Scientist: The target is the multidrug resistance ABC transporter ATP-binding and permease protein from Actinomycetes.

Target sequence: MRLDGTPLPDLSAAALHAAVGYGFERPVLVGETVGAAVGCGADPAPVARAAAIHDFVERLPHRYGTPLAEVAMSGGERQRLGLARALRAERLLILDDATSSLDTVTEYRVNRALTDRADRRTRVVVSHRVGTAARADLVAWVAAGRIRAVGPHAVLWDDPGYRAVFRS

Starting binder: DDFDDALEAILQFLGKGKHIAIAAAFGPDDGPDDEDSHRRVVRRIIRRIRRFVARNDPDFFRRRRR

Predicted structure:
Amino acid sequence: MRLDGTPLPDLSAAALHAAVGYGFERPVLVGETVGAAVGCGADPAPVARAAAIHDFVERLPHRYGTPLAEVAMSGGERQRLGLARALRAERLLILDDATSSLDTVTEYRVNRALTDRADRRTRVVVSHRVGTAARADLVAWVAAGRIRAVGPHAVLWDDPGYRAVFRS
Amino acid sequence: DDFDDALEAILQFLGKGKHIAIAAAFGPDDGPDDEDSHRRVVRRIIRRIRRFVARNDPDFFRRRRR
Repeated sequence: MRLDGTPLPDLSAAALHAAVGYGFERPVLVGETVGAAVGCGADPAPVARAAAIHDFVERLPHRYGTPLAEVAMSGGERQRLGLARALRAERLLILDDATSSLDTVTEYRVNRALTDRADRRTRVVVSHRVGTAARADLVAWVAAGRIRAVGPHAVLWDDPGYRAVFRS
Repeated sequence: DDFDDALEAILQFLGKGKHIAIAAAFGPDDGPDDEDSHRRVVRRIIRRIRRFVARNDPDFFRRRRR
């Protein structure tokens, strides 16, 4: 029997992209306009606010309609646009150092929003921030070129090597 | 082997609205082109999670029946 003749690997790329969002330290943005770079369809403002980039976009000549190629962006602004794009995902967020260019207050607010327990999405966050690890349901500690341990933050905290992750 | 065991623990959390943190230090002094083994491990974890999601978790793609 065929499910539409399609095994799981044949799920459309569009369905996979809607389900999984990626935030990176140095994202590659794609689209004709700033709004398209965040994502087609729904209003981009809510995710842009969550990524602390909405006010920047509102100051552009054509706001979300501004051609992406015409925007002079800092690394942090690019990072936050990529984060806003990732935040549209329906099921899984993978955030790899995606807030590294934010100031401390902004990062705290973004990380609070990412850990909101009403959010039904699974989140995988690569971070050296203790607050992120402390709010996680599971921590994977990477050290010495391997996964050193997996467990709750409170359990891993007994190891000085684990605590050292957060001192930088 | 230890990687696969640890990864299996991570994969059991996927698709259940859980928060998973990967705690790794990528200090600013590592340089932009650093081939840090930590970065390599993290990329491997992420690649395996992506493959798992693409192959084995229909909850990520569940919608009402057409």

All structures and binding outcomes here are computed, not measured.

Round 1 changes the binder's K to A at position 18 and H to E at position 38. K18 touches target R123 and D137, and H38 meets target V142, A143 and A144. Is the variant predicted to hold on as well as before?

Colleague: Yes, and even better, so it becomes the incumbent. A18 keeps the backbone bond to R123, and E38 adds a hydrogen bond to the target's G145 backbone. That bond may help, as may removing a positive charge near R123.

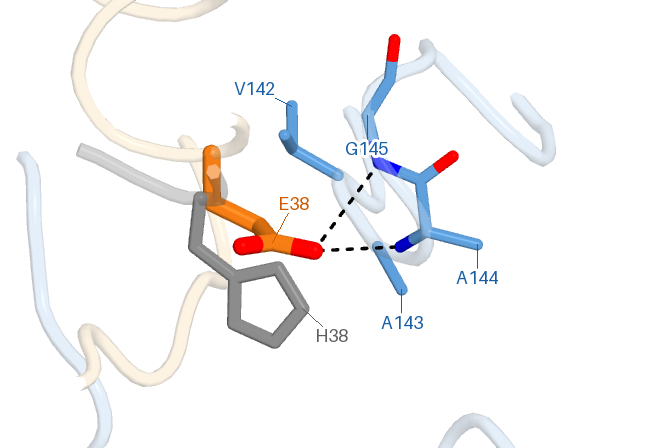
H to E at position 38 beside target V142 to G145, with the old side chain gray, the new one orange and the target blue. The close-ups each come from a single predicted structure, whose polar contacts are dashed; only those that persist from model to model count as bonds in the text.

Scientist: Round 2 tries L to A at position 14, which grazes target T122 and V124, and I to R at position 46, which rests on target I94. Do these make a weaker binder in the model?

Colleague: Yes, far weaker, with no reliable placement. Shrinking one hydrophobic side chain and charging another could both disrupt packing.

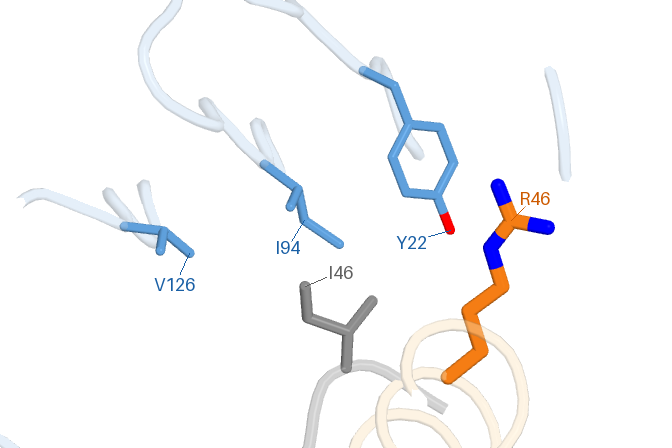
I to R at position 46, overlaid on the earlier pose near target Y22, I94 and V126.

Scientist: Round 3 has A to N at position 25, against target V165, and F to L at position 61, against target R91 and T122. Is affinity predicted to rise or fall?

Colleague: Neither, so the incumbent stays. N25 reaches target H128 and bonds to V165's backbone, while L61 has no lasting contact. The effects may be small, or may cancel.

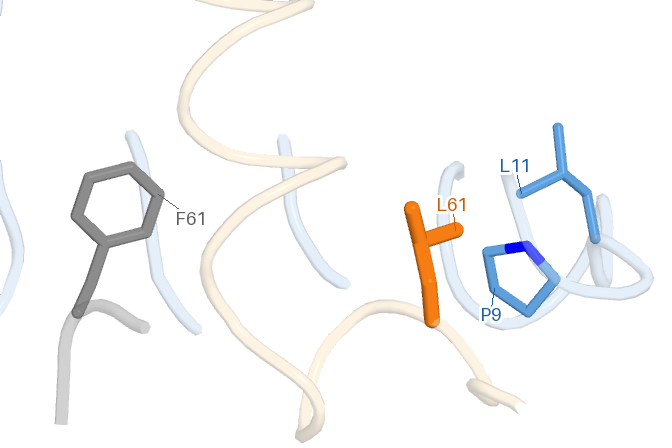
F to L at position 61 near target P9 and L11, with the old binder overlaid on the new pose.

Scientist: Round 4 brings I to Q at position 22, A to L at position 24 and V to I at position 42. I22 lies on target V124 and V126, A24 bonds to target S127's backbone, and V42 touches target V126 and V142. What's the predicted verdict?

Colleague: Strongly unfavorable, and no dependable complex emerges. Polar glutamine probably suits those valines poorly, though the other mutations could add crowding.

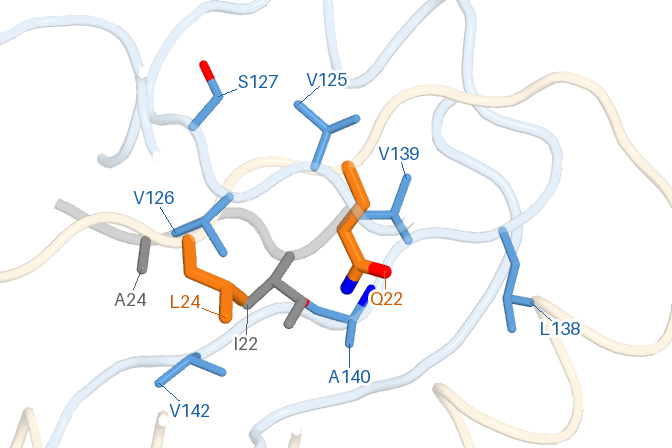
I to Q at position 22 and A to L at position 24, overlaid on the earlier pose near target V125 to S127 and L138 to A140.

Scientist: Round 5 makes F to Y at position 13, I to Y at position 20 and D to Y at position 59. F13 touches target D137 and L138, I20 pairs with target R123 and V125, and D59 brushes target R91. Does the modelled grip hold?

Colleague: No, it is much weaker. Y13 bonds to D137's backbone and Y59 leans on R91, but the binder shifts and Y20 loses the V125 pairing. A ring may be too bulky there.

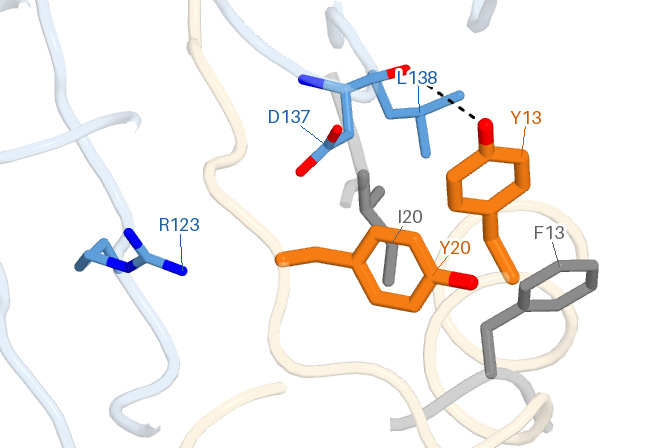
I to Y at position 20 and F to Y at position 13 near target R123, D137 and L138, with the old binder overlaid on the new pose.

Scientist: Round 6 tries F to L at position 13, against target D137 and L138, and N to D at position 56, which has no regular contact. Is weaker binding expected?

Colleague: No, it is about unchanged, and the incumbent stands. L13 still covers L138 and D56 stays clear, suggesting that position 13 can do without a ring.

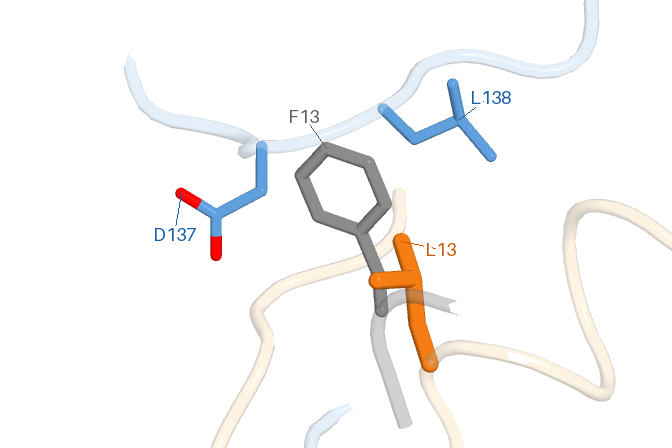
F to L at position 13 beside target D137 and L138.

Scientist: Round 7 has R to I at position 39, V to E at position 41 and R to M at position 63. R39 forms a salt bridge with target D96, V41 touches target V142, G145 and R146, and R63 sits near target R120. Does computed affinity rise or fall?

Colleague: It falls sharply, and the pose moves. I39 and M63 make no lasting contacts, and E41 keeps only G145. Losing the salt bridge and valine packing probably outweighs any relief of repulsion near R120.

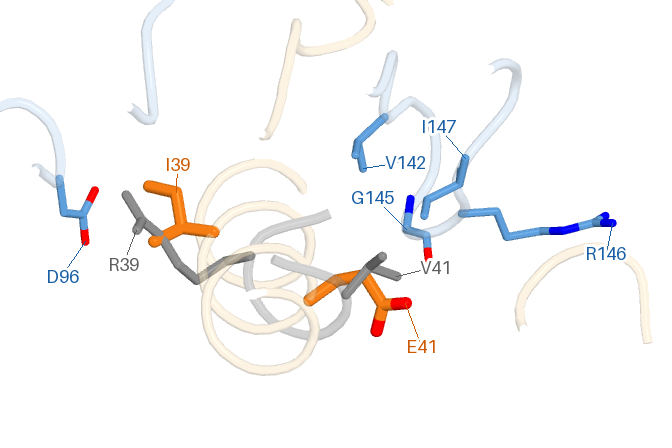
V to E at position 41 and R to I at position 39 near target D96, V142 and G145 to I147.

Scientist: Round 8 makes I to M at position 10, A to R at position 23 and R to Q at position 55. I10 touches target A140, A23 pairs with target A140 and V142 and touches F166, and R55 has no steady partner. What's the model's verdict?

Colleague: Much weaker binding. M10 and Q55 behave like their predecessors. R23 reaches target H128 and V165, but the binder shifts and A24 loses its bond to target S127, so arginine may be too large.

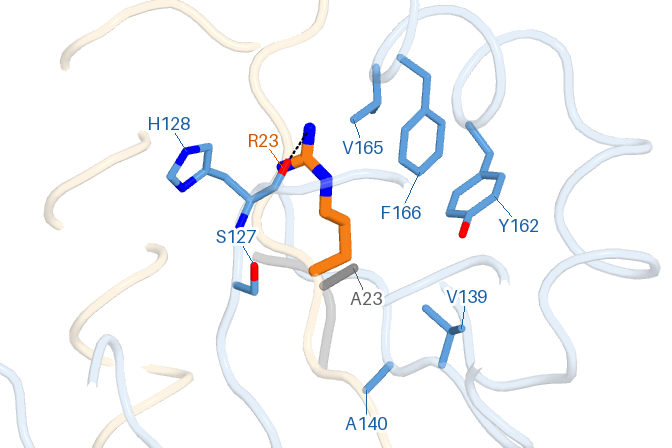
A to R at position 23 near target S127, H128, V165 and F166.

Scientist: Round 9 brings A to R at position 9, H to L at position 19 and A to V at position 21. A9 grazes target L138 and V150. H19 touches target R123, V125, R135 and A136, and both H19 and A21 pair with the target's backbone around L138. Is it predicted to hold on as well?

Colleague: Yes, and better, making it the new incumbent. R9 rests on V150, L19 trades histidine's side-chain hydrogen bonds for packing that includes target T115, and V21 reaches target T132, A133 and A136. Fuller packing with intact backbone pairing is a plausible reason, though the credit can't be divided.

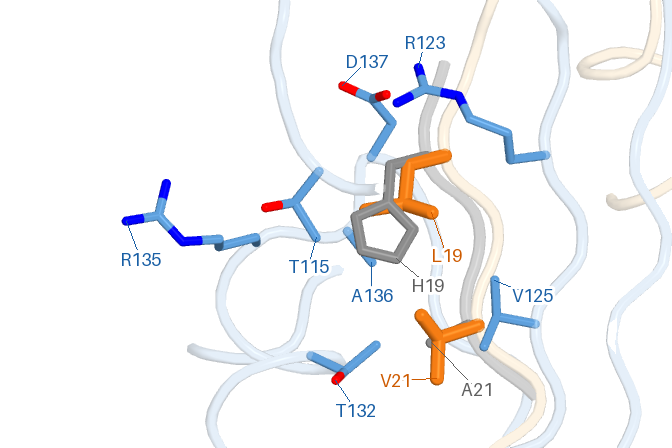
H to L at position 19 and A to V at position 21 near target T115, R123, T132 and A136.

Scientist: Round 10 has V to N at position 42, I to T at position 45 and R to L at position 50. V42 touches target V126 and V142, I45 target I147, and R50 target Y22. Is the predicted binding weaker?

Colleague: Yes, by far, with no trustworthy pose. Two polar replacements probably spoil the second helix's hydrophobic face.

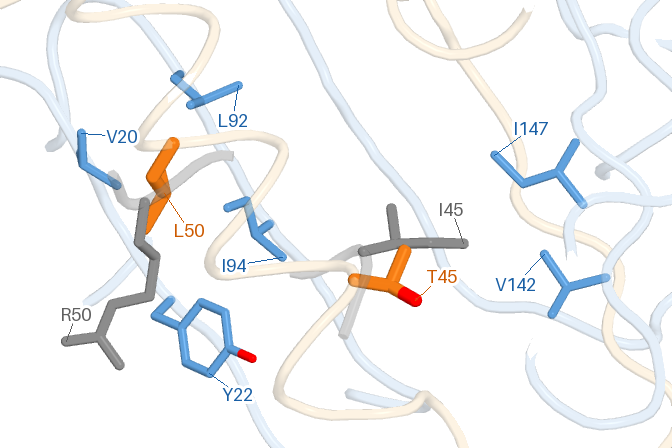
R to L at position 50 and I to T at position 45 near target Y22, I94, V142 and I147.

Scientist: Round 11 tries R to A at position 9, A to L at position 18 and I to F at position 20. R9 touches target V150, A18 target R123 and D137, and I20 target V124, with backbone bonds on either side. Is affinity expected to rise or fall?

Colleague: It falls. A9 lets go and L18 keeps the same partners. F20 reaches target L138 to A140, but binder I10 loses A140. As with tyrosine, a ring here may crowd its neighbours.

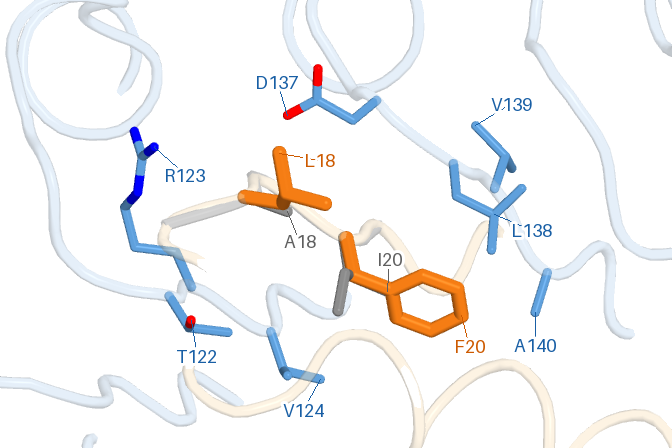
I to F at position 20 and A to L at position 18 near target T122 to V124 and D137 to A140.

Scientist: Round 12 makes D to I at position 1, which has no regular contact, and R to L at position 50, against target Y22. What's the computed verdict?

Colleague: No real change, so the incumbent remains. I1 touches target I147 and R148, and L50 touches target Y22 and I94. L50 seems tolerated, which points to positions 42 and 45 in round 10.

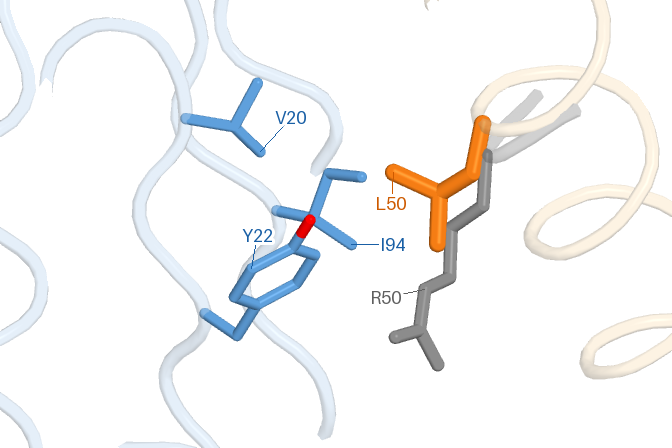
R to L at position 50 beside target V20, Y22 and I94.

Scientist: Round 13 has F to D at position 3, A to P at position 6 and A to S at position 23. F3 and A6 lie on target I147, and A23 on target F166. Does the predicted hold survive?

Colleague: It weakens. D3 leaves I147, and S23 keeps its backbone pairing but loses F166. P6 still touches I147, though proline may strain the helix. Any of them could contribute.

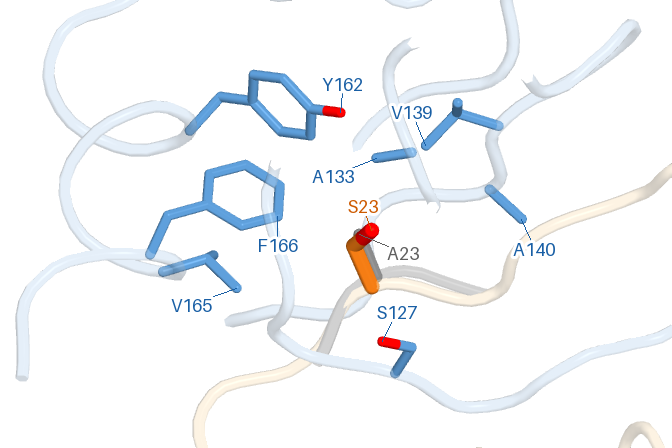
A to S at position 23 near target A140, V165 and F166.

Scientist: Round 14 tries V to N at position 42, on target V126 and V142, and A to L at position 54, which has no lasting contact. Is this a weaker binder in the model?

Colleague: Yes, weaker. L54 finds target L16, but N42 loses V142. An amide is probably a poor match for two valines.

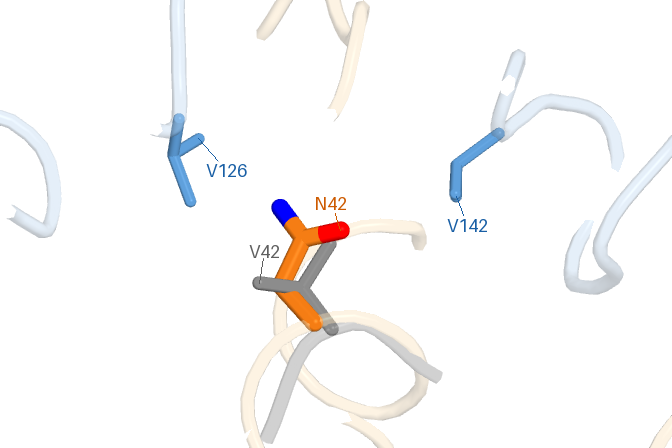
V to N at position 42 beside target V126 and V142.

Scientist: Round 15 brings R to F at position 9, on target V150, and F to Y at position 26, on target V126. Does it gain or lose predicted affinity?

Colleague: Neither, and the incumbent stays. F9 covers target L138 and V150, while Y26 swaps V126 for target D96 and D97, hydrogen bonding to D96. Position 9 may need reach more than charge.

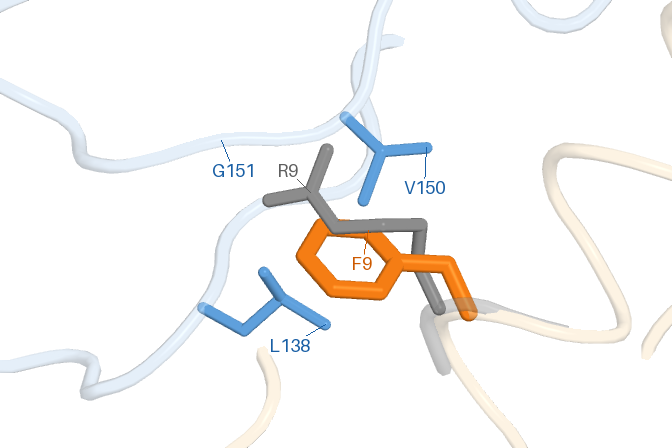
R to F at position 9 beside target L138, V150 and G151.

Scientist: Round 16 has D to R at position 36, which skims target A144 and G145, and R to L at position 65, which skims target R120. What's the predicted verdict?

Colleague: Little difference, so neither is kept. R36 and L65 make no steady contact, suggesting that both positions are peripheral.

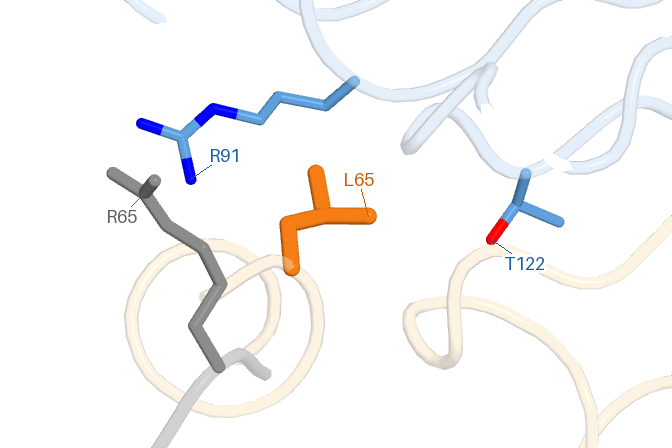
R to L at position 65 near target R91 and T122, with the old binder overlaid on the new pose.

Scientist: Round 17 makes L to Y at position 14 and A to D at position 24. Their backbones bond to target T122 and S127, respectively. Is it expected to hold on as well?

Colleague: No, far less well. Y14 rests on T122 without that bond, and binder G17 also loses its bond to T122. D24 keeps S127 but brings a charge near target valines. Either mutation could be responsible.

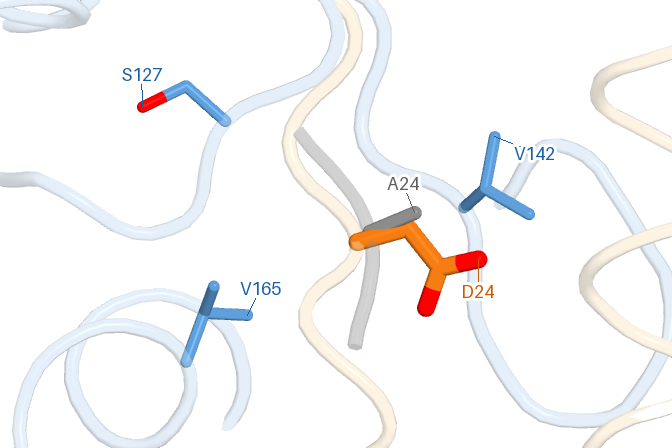
A to D at position 24 beside target S127, V142 and V165.

Scientist: Round 18 tries A to D at position 25, V to N at position 42 and R to L at position 65. A25 touches target V165, V42 target V126 and V142, and R65 grazes target R120. Is binding predicted to weaken?

Colleague: Yes, it weakens. D25 keeps V165, L65 touches target R91, and N42 again loses V142. Every variant with N42 fares worse, making it the likeliest cause, though it never appears alone.

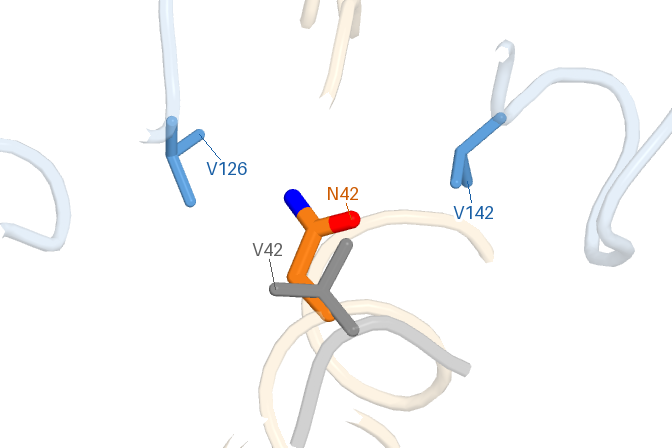
V to N at position 42 near target V126 and V142.

Scientist: Which design is best overall?

Colleague: The round 9 incumbent, which also carries the round 1 mutations. It has R9, A18, L19, V21 and E38, and is predicted to bind far better than the start, with a confidently modelled interface.

Final binder: DDFDDALERILQFLGKGALIVIAAAFGPDDGPDDEDSERRVVRRIIRRIRRFVARNDPDFFRRRRR

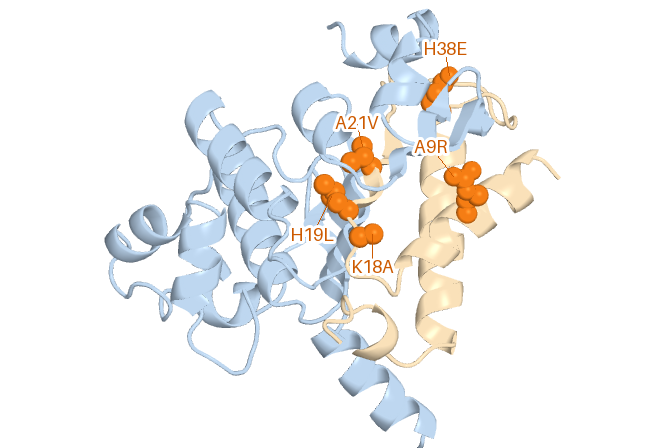
The final complex, with the target pale blue, the binder pale orange and the side chains that differ from the start as orange spheres.

Scientist: What does this target want from a binder?

Colleague: The predictions favor a strand, binder residues 18 to 24, whose backbone pairs with target R123 to S127 on one side and D137 to V142 on the other. Its side chains do best as aliphatic L19, I20, V21 and I22, followed by small A23 and A24.

Around it, they favor hydrophobic helix faces: binder F3, A6 and I45 on target I147, leucine at 14, a hydrophobic residue at 13 on target L138, and binder V41, V42 and I46 against target V142, V126 and I94. A long side chain at binder position 9 reaches target V150, and glutamate at 38 bonds to the target's A144 and G145 backbone.

They disfavor rings at position 20, larger or polar residues at 23 and 24, and polar or charged replacements on those hydrophobic faces, while positions 1, 36, 50, 56 and 65 look tolerant. Because the mutations come in groups, each single-position preference remains an inference.